Designing a minibinder against dihydroorotate dehydrogenase

How does a small helical protein grip a surface where greasy side chains lie among charged ones? Covering nonpolar groups usually pays, but stripping water from a charge costs energy unless a partner replaces it. Our site, on dihydroorotate dehydrogenase from Rhodobacterales, poses that problem, with proline, isoleucine and aromatic rings set among acids and bases.

The target sequence, possibly a single domain of the protein, is: MIIYKILRADEWAYLRDNGKSKGAPIDIEDGYIHFSTAETIVETANKYFKNEDDLMLLAFNDADFGKNLIYEKSRGNQLFPHLYEELNLDDALWIKPLPSKGNSHVFPKDLQ

The starting binder, with 79 residues and three helices, is: MSEEERLREEARKAYEKAKDLVIYFGRSNDPFRQMAYKELSKLIALGASGSERLFMEGYALLKKAFEVLREYLRENQQQ

Co-folded model of the target and the binder:
């Protein structure tokens, strides 16, 4: 299944420049990297990234992480992908800007 | 592992987490993140003093700082 990460500009710059990252500050604090699915990403963007520009959207295959990726109950008692290892840039399937538009963001069509 | 050994390892991990967080907070223009950067940096320095007592005092203060920071991040950051 394809899973997604929204990164702020400084978070993306760190990953780009170092090839690996422990995630965003919330990921570092929690001890695992938070991902979204196609079903949760729009709500995540609206809830936590409202009116933010200079966002990057990264796609990953959950199968590439093996046992280190665990689906756990979180917001709204839904299952969310959590990665218990560093994020590697080389695992990204694609990397795209996530521009803002009005009160939302413009997502790539046909997120899977 | 003894209780003391476990507690020291927890403290070491807490200091590593603090070092990872200051990487981002020092770059931010947000007033809260700048305050967190300064506070975490002071505690990191306290933990590097060479004193076991100060190392464990810094750890106790880090735990309190992380409680505040976690609430802020969860209210203002991604899932």
């Amino acid at each position: 299944m394809i899973i997604y990460k929204i990164l702020r500009a400084d978070e993306w710059a760190y990953l780009r420049d170092n090839g690996k990252s422990k995630g965003a500050p919330i990921d570092i604090e929690d001890g695992y990297i938070h991902f979204s699915t196609a079903e949760t990403i729009v709500e995540t963007a609206n809830k936590y990234f409202k009116n933010e520009d200079d966002l990057m959207l990264l796609a990953f295959n959950d199968a590439d992480f093996g046992k280190n990726l665990i689906y756990e109950k979180s917001r709204g008692n839904q299952l969310f992908p959590h990665l218990y290892e560093e994020l590697n840039l080389d695992d990204a399937l694609w990397i795209k800007p996530l521009p803002s538009k009005g009160n939302s963001h413009v997502f790539p069509k046909d997120l899977q | 592992m003894s209780e003391e050994e476990r507690l020291r390892e927890e403290a070491r991990k807490a200091y590593e987490k603090a070092k990872d967080l200051v990487i981002y907070f020092g770059r931010s223009n947000d007033p809260f993140r700048q305050m967190a950067y300064k506070e975490l940096s002071k505690l990191i320095a306290l933990g590097a003093s060479g004193s076991e007592r100060l190392f464990m005092e810094g750890y106790a203060l880090l735990k309190k700082a992380f409680e505040v920071l976690r609430e802020y991040l969860r209210e203002n950051q991604q899932q």

Every structure and binding effect described here is computed rather than measured. Each mutant is made from, and compared with, the best design so far, called the template. Changes are always in the binder.

Q: Binder Asp20, in the first helix, forms a salt bridge with target Lys22 and rests against target Ile28. What does p.Asp20Thr do?

A: It scores below the template and is dropped. The mutant cannot be placed reliably on the target, so we can only infer that neutral threonine gives up a useful charge pair.

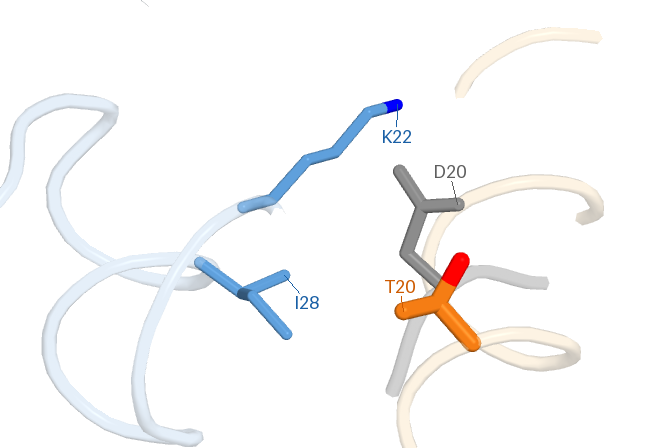
The change p.Asp20Thr, with the old side chain in gray, the new one in orange, and target Lys22 and Ile28 in blue. Dashes in these pictures mark polar contacts in a single prediction; the description keeps to bonds found in a majority of the models.

Q: Binder Tyr24 lies among target Asp10, Glu11, Tyr14, Pro25 and Ile28, and hydrogen bonds to target Ser21 and the Gly23 backbone. How does p.Tyr24Phe fare?

A: The calculation favors it, and it becomes the template. The ring keeps its neighbors while the hydrogen bonds go. Perhaps those bonds do not repay the cost of taking the hydroxyl out of water.

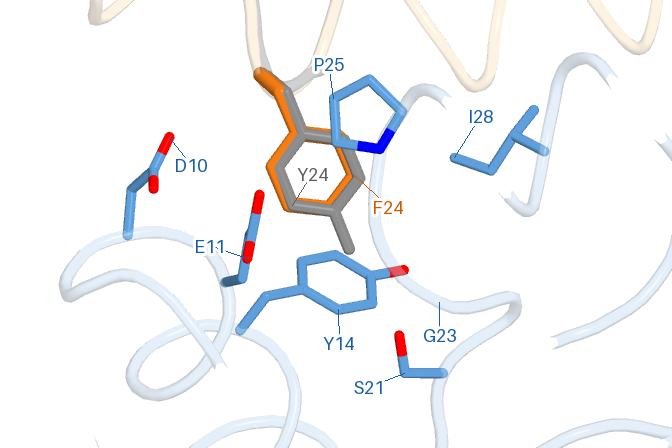
The change p.Tyr24Phe among target Tyr14, Ser21, Gly23, Pro25 and Ile28.

Q: Phe24 now occupies that pocket, while Arg70 and Arg74 of the binder's third helix form salt bridges with target Glu29 and Asp30, respectively. What about p.Phe24Tyr + p.Arg70Lys + p.Arg74Lys?

A: This mutant scores far below the template and has no trustworthy bound arrangement. The restored hydroxyl plausibly contributes, but its share cannot be separated from that of the lysines.

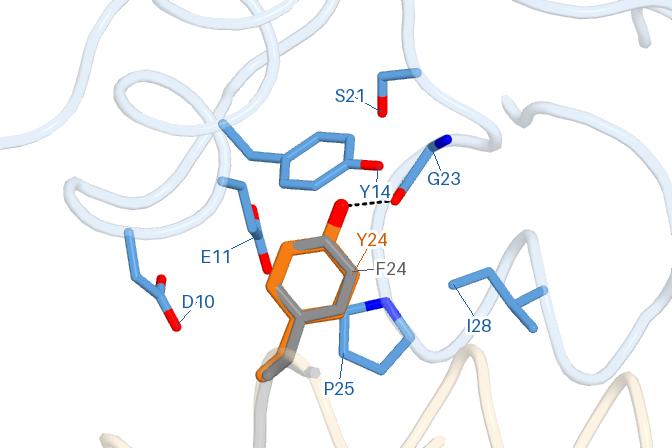
The change p.Phe24Tyr with target Tyr14, Ser21, Gly23 and Pro25.

Q: Toward the binder's tail, Asn76 grazes target Arg8 and Tyr48, Gln77 leans on that arginine, and Gln78 on that tyrosine. What follows from p.Asn76Gln + p.Gln77Tyr + p.Gln78Gly?

A: The set is expected to help and is carried forward. The Gln76 backbone hydrogen bonds to target Arg8, Tyr77 hydrogen bonds to target Lys5 and meets target Ile26 and Phe49, and Gly78 only brushes target Tyr48. A ring beside a flexible glycine may seat the tail better, though this mutant isolates neither.

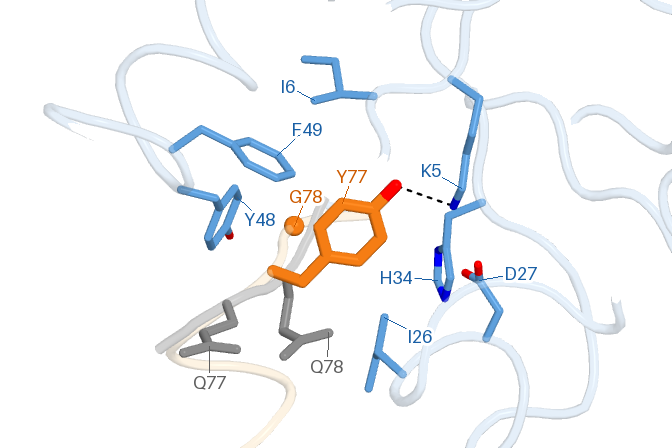
The changes p.Gln77Tyr + p.Gln78Gly near target Lys5, Ile26, Tyr48 and Phe49.

Q: In the binder's third helix, Ala60 has no lasting partner on the target, and Arg70 lies against target Glu29. Does p.Ala60Pro + p.Arg70Lys help or hurt?

A: It scores above the template, so both changes stay. Lys70 still meets target Glu29, and Pro60 stays out of the interface. The contacts do not explain the gain, and proline ordinarily strains a helix.

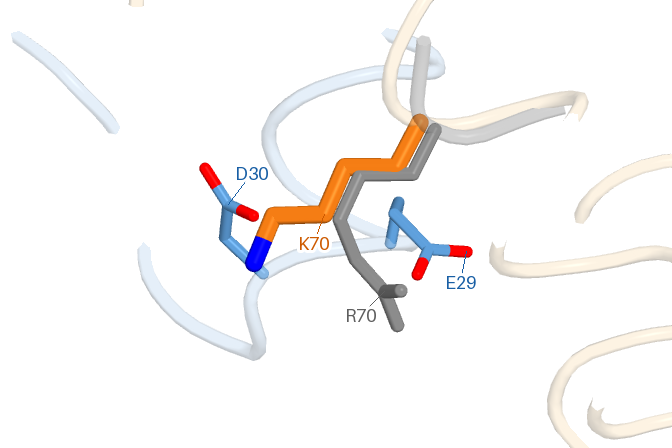
The change p.Arg70Lys beside target Glu29 and Asp30.

Q: Met35, in the binder's second helix, makes no persistent contact with the target. What comes of p.Met35Arg?

A: It is disfavored by the calculation, and methionine stays. Arginine finds no partner either, so the cause may lie within the binder's own fold.

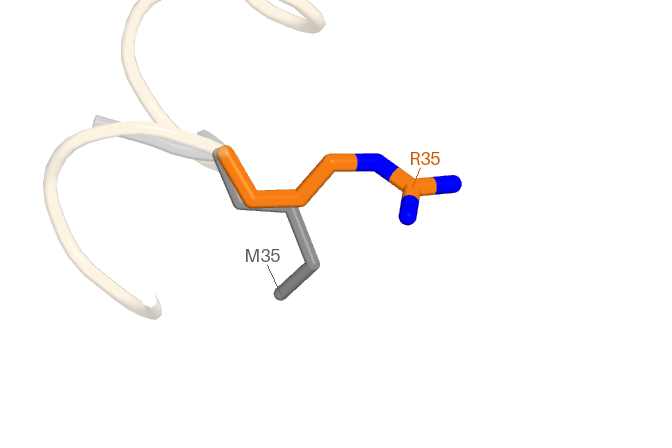
The change p.Met35Arg, with no target residue near enough to draw.

Q: On the same helix, Arg33 skims target Asp10 and Pro25. Where does p.Arg33Leu land?

A: It scores above the template and replaces it. Leu33 has no regular target contact, but the tail shifts: Gln79 gains a hydrogen bond to target Lys5 and contact with target Phe49, while Gln76 loses its bond to target Arg8 and Tyr77 leaves target Ile26. Removing a positive charge that starts out near target Arg8 may be the benefit.

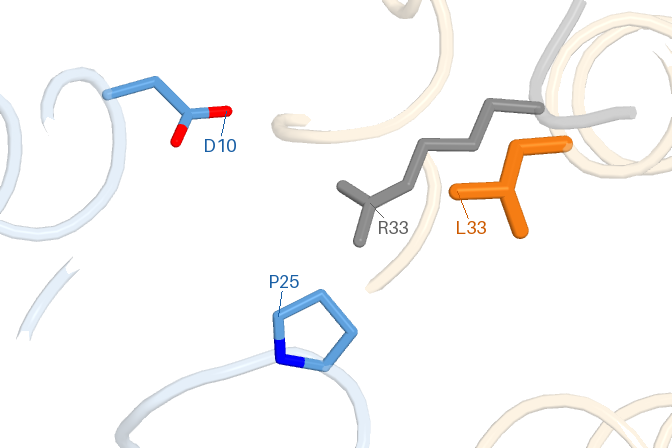
The change p.Arg33Leu with target Asp10 and Pro25.

Q: Binder Tyr77 now rests on target Arg8, and Gly78 lightly touches target Tyr48 and Phe49. What happens with p.Tyr77Gln + p.Gly78Gln?

A: The pair is strongly disfavored by the calculation. Gln77 makes only glancing contacts, and Gln78 settles against target His34 and Tyr48. Binder Gln79 loses target Lys5 and His34, and binder Leu73 loses target Glu29, suggesting that the tail is displaced.

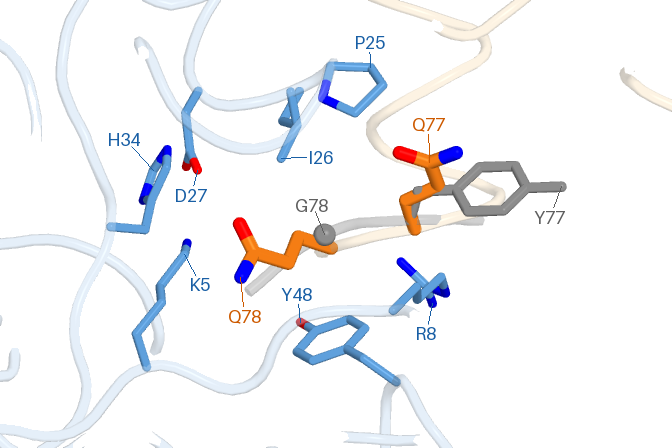
The changes p.Tyr77Gln + p.Gly78Gln amid target Lys5, Arg8, Ile26, His34 and Tyr48.

Q: Binder Lys70 lies along target Glu29. What does p.Lys70Gln bring?

A: It scores about level with the template, which keeps lysine. Gln70 holds the same contact and adds a hydrogen bond to target Asp30, so a positive charge seems dispensable here.

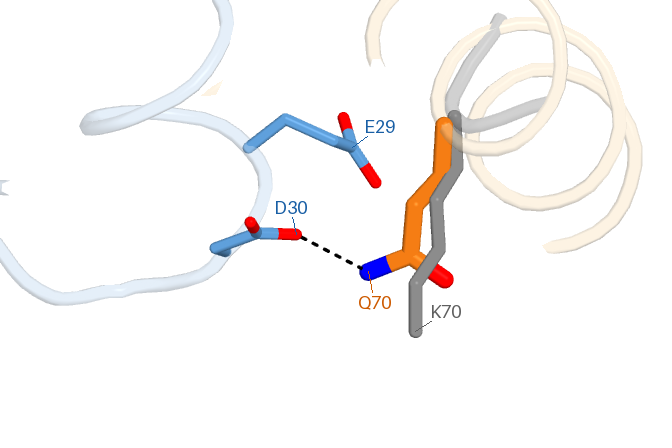
The change p.Lys70Gln next to target Glu29 and Asp30.

Q: With the binder's Tyr77 ring against target Arg8, what does p.Tyr77Gln do alone?

A: It is expected to hurt greatly. Gln77 turns to target Ile26, and binder Gln79 loses target Lys5 and Phe49. This isolates the tyrosine's importance, and its broad ring probably steadies the tail against the arginine.

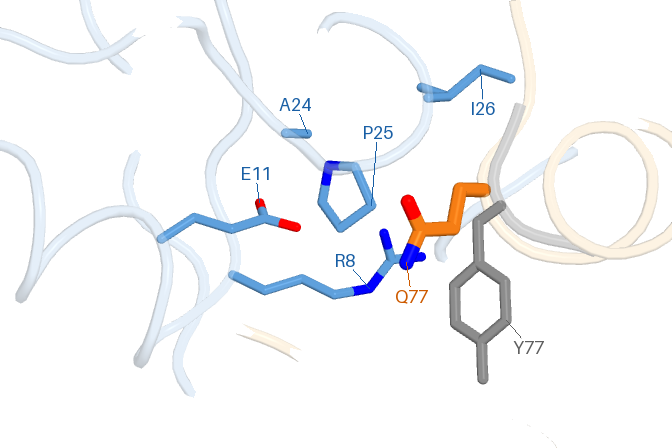
The change p.Tyr77Gln near target Arg8, Pro25 and Ile26.

Q: Binder Phe25 touches target Pro25, while binder Glu67 has no settled target contact. How about p.Phe25Leu + p.Glu67Ala?

A: The calculation favors the pair, and both enter the template. Neither new residue engages the target consistently, so the contacts offer no explanation, and neither change can claim the credit.

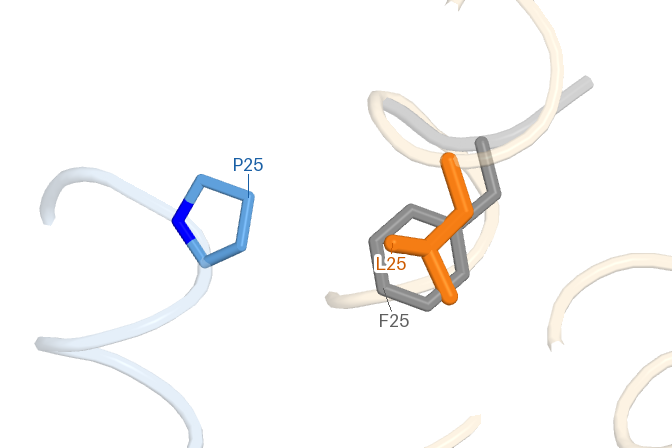
The change p.Phe25Leu with target Pro25.

Q: Binder Phe24 sits in its pocket by target Tyr14, and binder Glu75 just reaches target Tyr48. What is the effect of p.Phe24Ile + p.Glu75Ala?

A: The mutant scores far below the template. Ile24 keeps target Tyr14, Pro25 and Ile28 but misses Asp10 and Glu11, and Ala75 has no stable partner. Binder Leu25 and Arg27 pick up contacts while Asp20 and Gln79 shed some. Isoleucine may underfill the pocket, although the alanine could also matter.

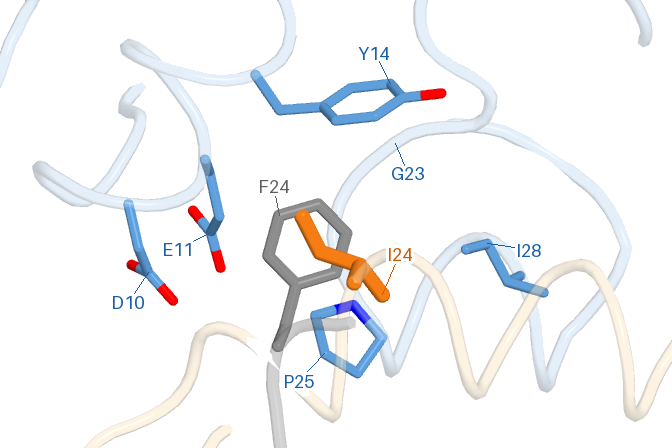
The change p.Phe24Ile among target Asp10, Glu11, Tyr14, Pro25 and Ile28.

Q: Binder Arg27 brushes target Asp10, and Tyr77 leans on target Arg8. What should we expect of p.Arg27Glu + p.Tyr77Lys?

A: The calculation disfavors it heavily. Glu27 grazes target Asp10 and Lys77 sits near target Arg8, so repulsion between like charges is a plausible cause. Binder Gln79 also loses target His34, and new contacts with target Glu29 and Asp30 evidently do not compensate.

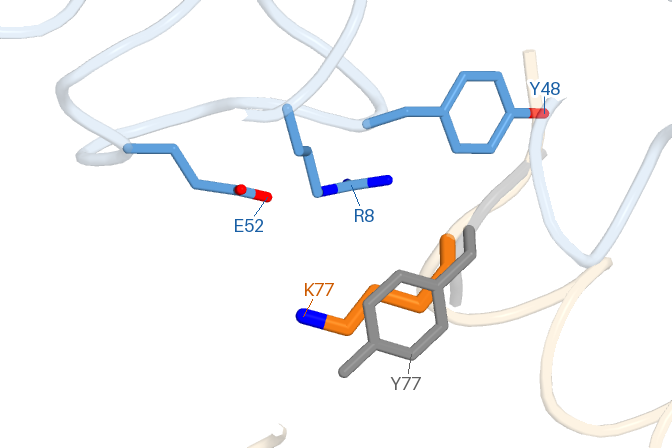
The change p.Tyr77Lys with target Arg8, Tyr48 and Glu52.

Q: Given that light touch between binder Arg27 and target Asp10, what does p.Arg27Gln do?

A: The calculation is essentially indifferent, and arginine stays. Gln27 sits more closely against target Asp10, perhaps trading weak charge attraction for a little packing.

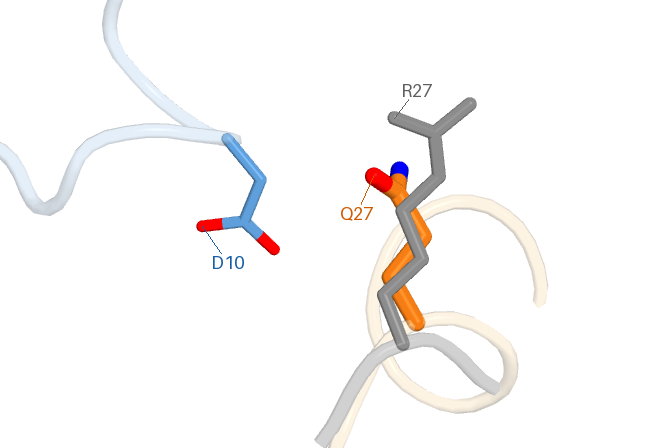
The change p.Arg27Gln beside target Asp10.

Q: Binder Gly78 hardly meets target Tyr48 and Phe49. How does p.Gly78Arg compare?

A: It scores below the template. Arg78 reaches target Tyr48 and Arg75 and hydrogen bonds to target Ser74, and binder Leu25 gains target Pro25, but Gln79 loses target His34. Glycine may leave its neighbor the room or flexibility to settle.

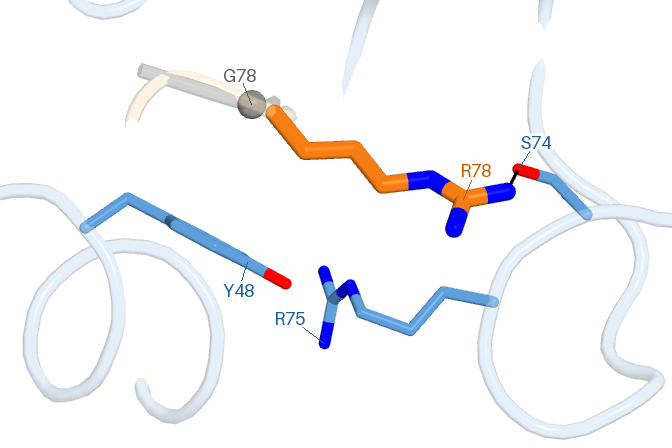
The change p.Gly78Arg near target Tyr48, Ser74 and Arg75.

Q: Binder Leu73 covers target Pro25, Ile26 and Glu29, and Arg74 pairs with target Asp30. What results from p.Leu73Ile + p.Arg74Ala?

A: It is expected to hurt and is set aside. Ile73 misses target Glu29, and Ala74 cannot form the salt bridge. Either loss could be responsible, even though binder Leu21 now reaches target Glu29 and Lys70 pairs with target Asp30.

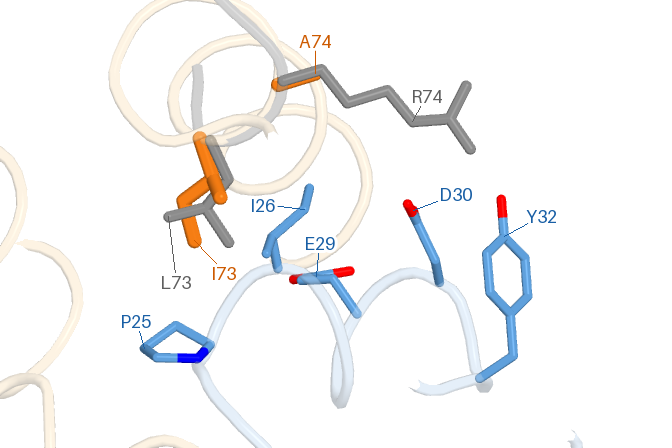
The changes p.Leu73Ile + p.Arg74Ala with target Pro25, Ile26, Glu29 and Asp30.

Q: Binder Phe24 spans its pocket from target Asp10 to Ile28, and Arg27 skims that aspartate. Where does p.Phe24Trp + p.Arg27Tyr stand?

A: It scores far below the template. Trp24 keeps the other pocket contacts but loses target Ile28, Tyr27 finds no lasting partner, and binder Ile23 leaves target Tyr14. Tryptophan may be too bulky, though its effect is not isolated.

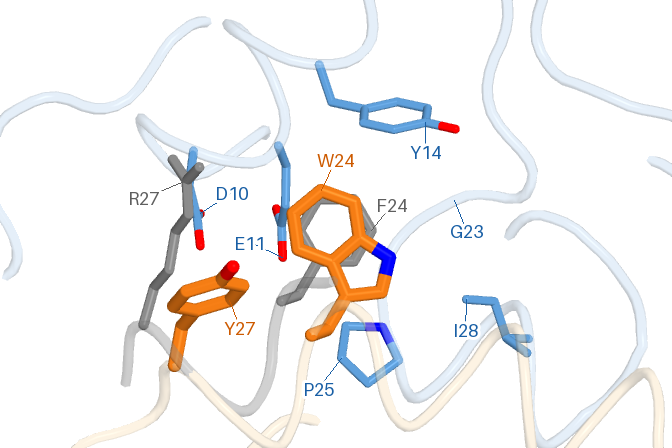
The change p.Phe24Trp among target Asp10, Glu11, Tyr14, Pro25 and Ile28.

The best design carries p.Tyr24Phe + p.Phe25Leu + p.Arg33Leu + p.Ala60Pro + p.Glu67Ala + p.Arg70Lys + p.Asn76Gln + p.Gln77Tyr + p.Gln78Gly. It scores far above the start, and its interface is predicted with confidence.

Its sequence is: MSEEERLREEARKAYEKAKDLVIFLGRSNDPFLQMAYKELSKLIALGASGSERLFMEGYPLLKKAFAVLKEYLREQYGQ

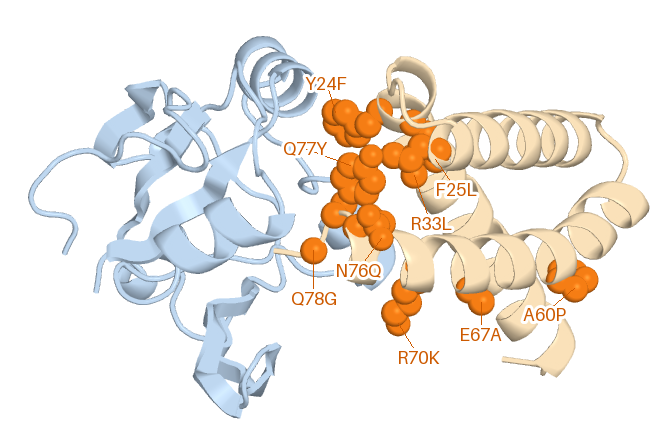
The whole final complex, with the target in pale blue, the binder in pale orange, and side chains that differ from the start as orange spheres.

What, then, does this target want? On the binder's first helix, the predictions favor phenylalanine at position 24, against target Asp10, Glu11, Tyr14, Pro25 and Ile28, and aspartate at 20, facing target Lys22. Binder Lys17, Leu21 and Ile23 complete that face, though they go untested. On the third helix, the predictions favor keeping Leu73 over target Pro25 and Ile26 together with Arg74 opposite target Asp30. In the tail, they favor Tyr77 on target Arg8 and glycine at 78, with Gln79 reaching target Lys5, Ile26, His34 and Phe49. Binder positions 27 and 70 each tolerate glutamine.

The predictions argue against a hydroxyl on the ring at 24, losing the ring at 77, threonine at 20, and arginine at 33, 35 or 78. Isoleucine or tryptophan at 24 and like charges facing each other also look unfavorable, though only in combined changes. Overall, they favor well-fitted rings supported by matched charges, and an extra hydrogen bond alone is no assurance of better predicted binding.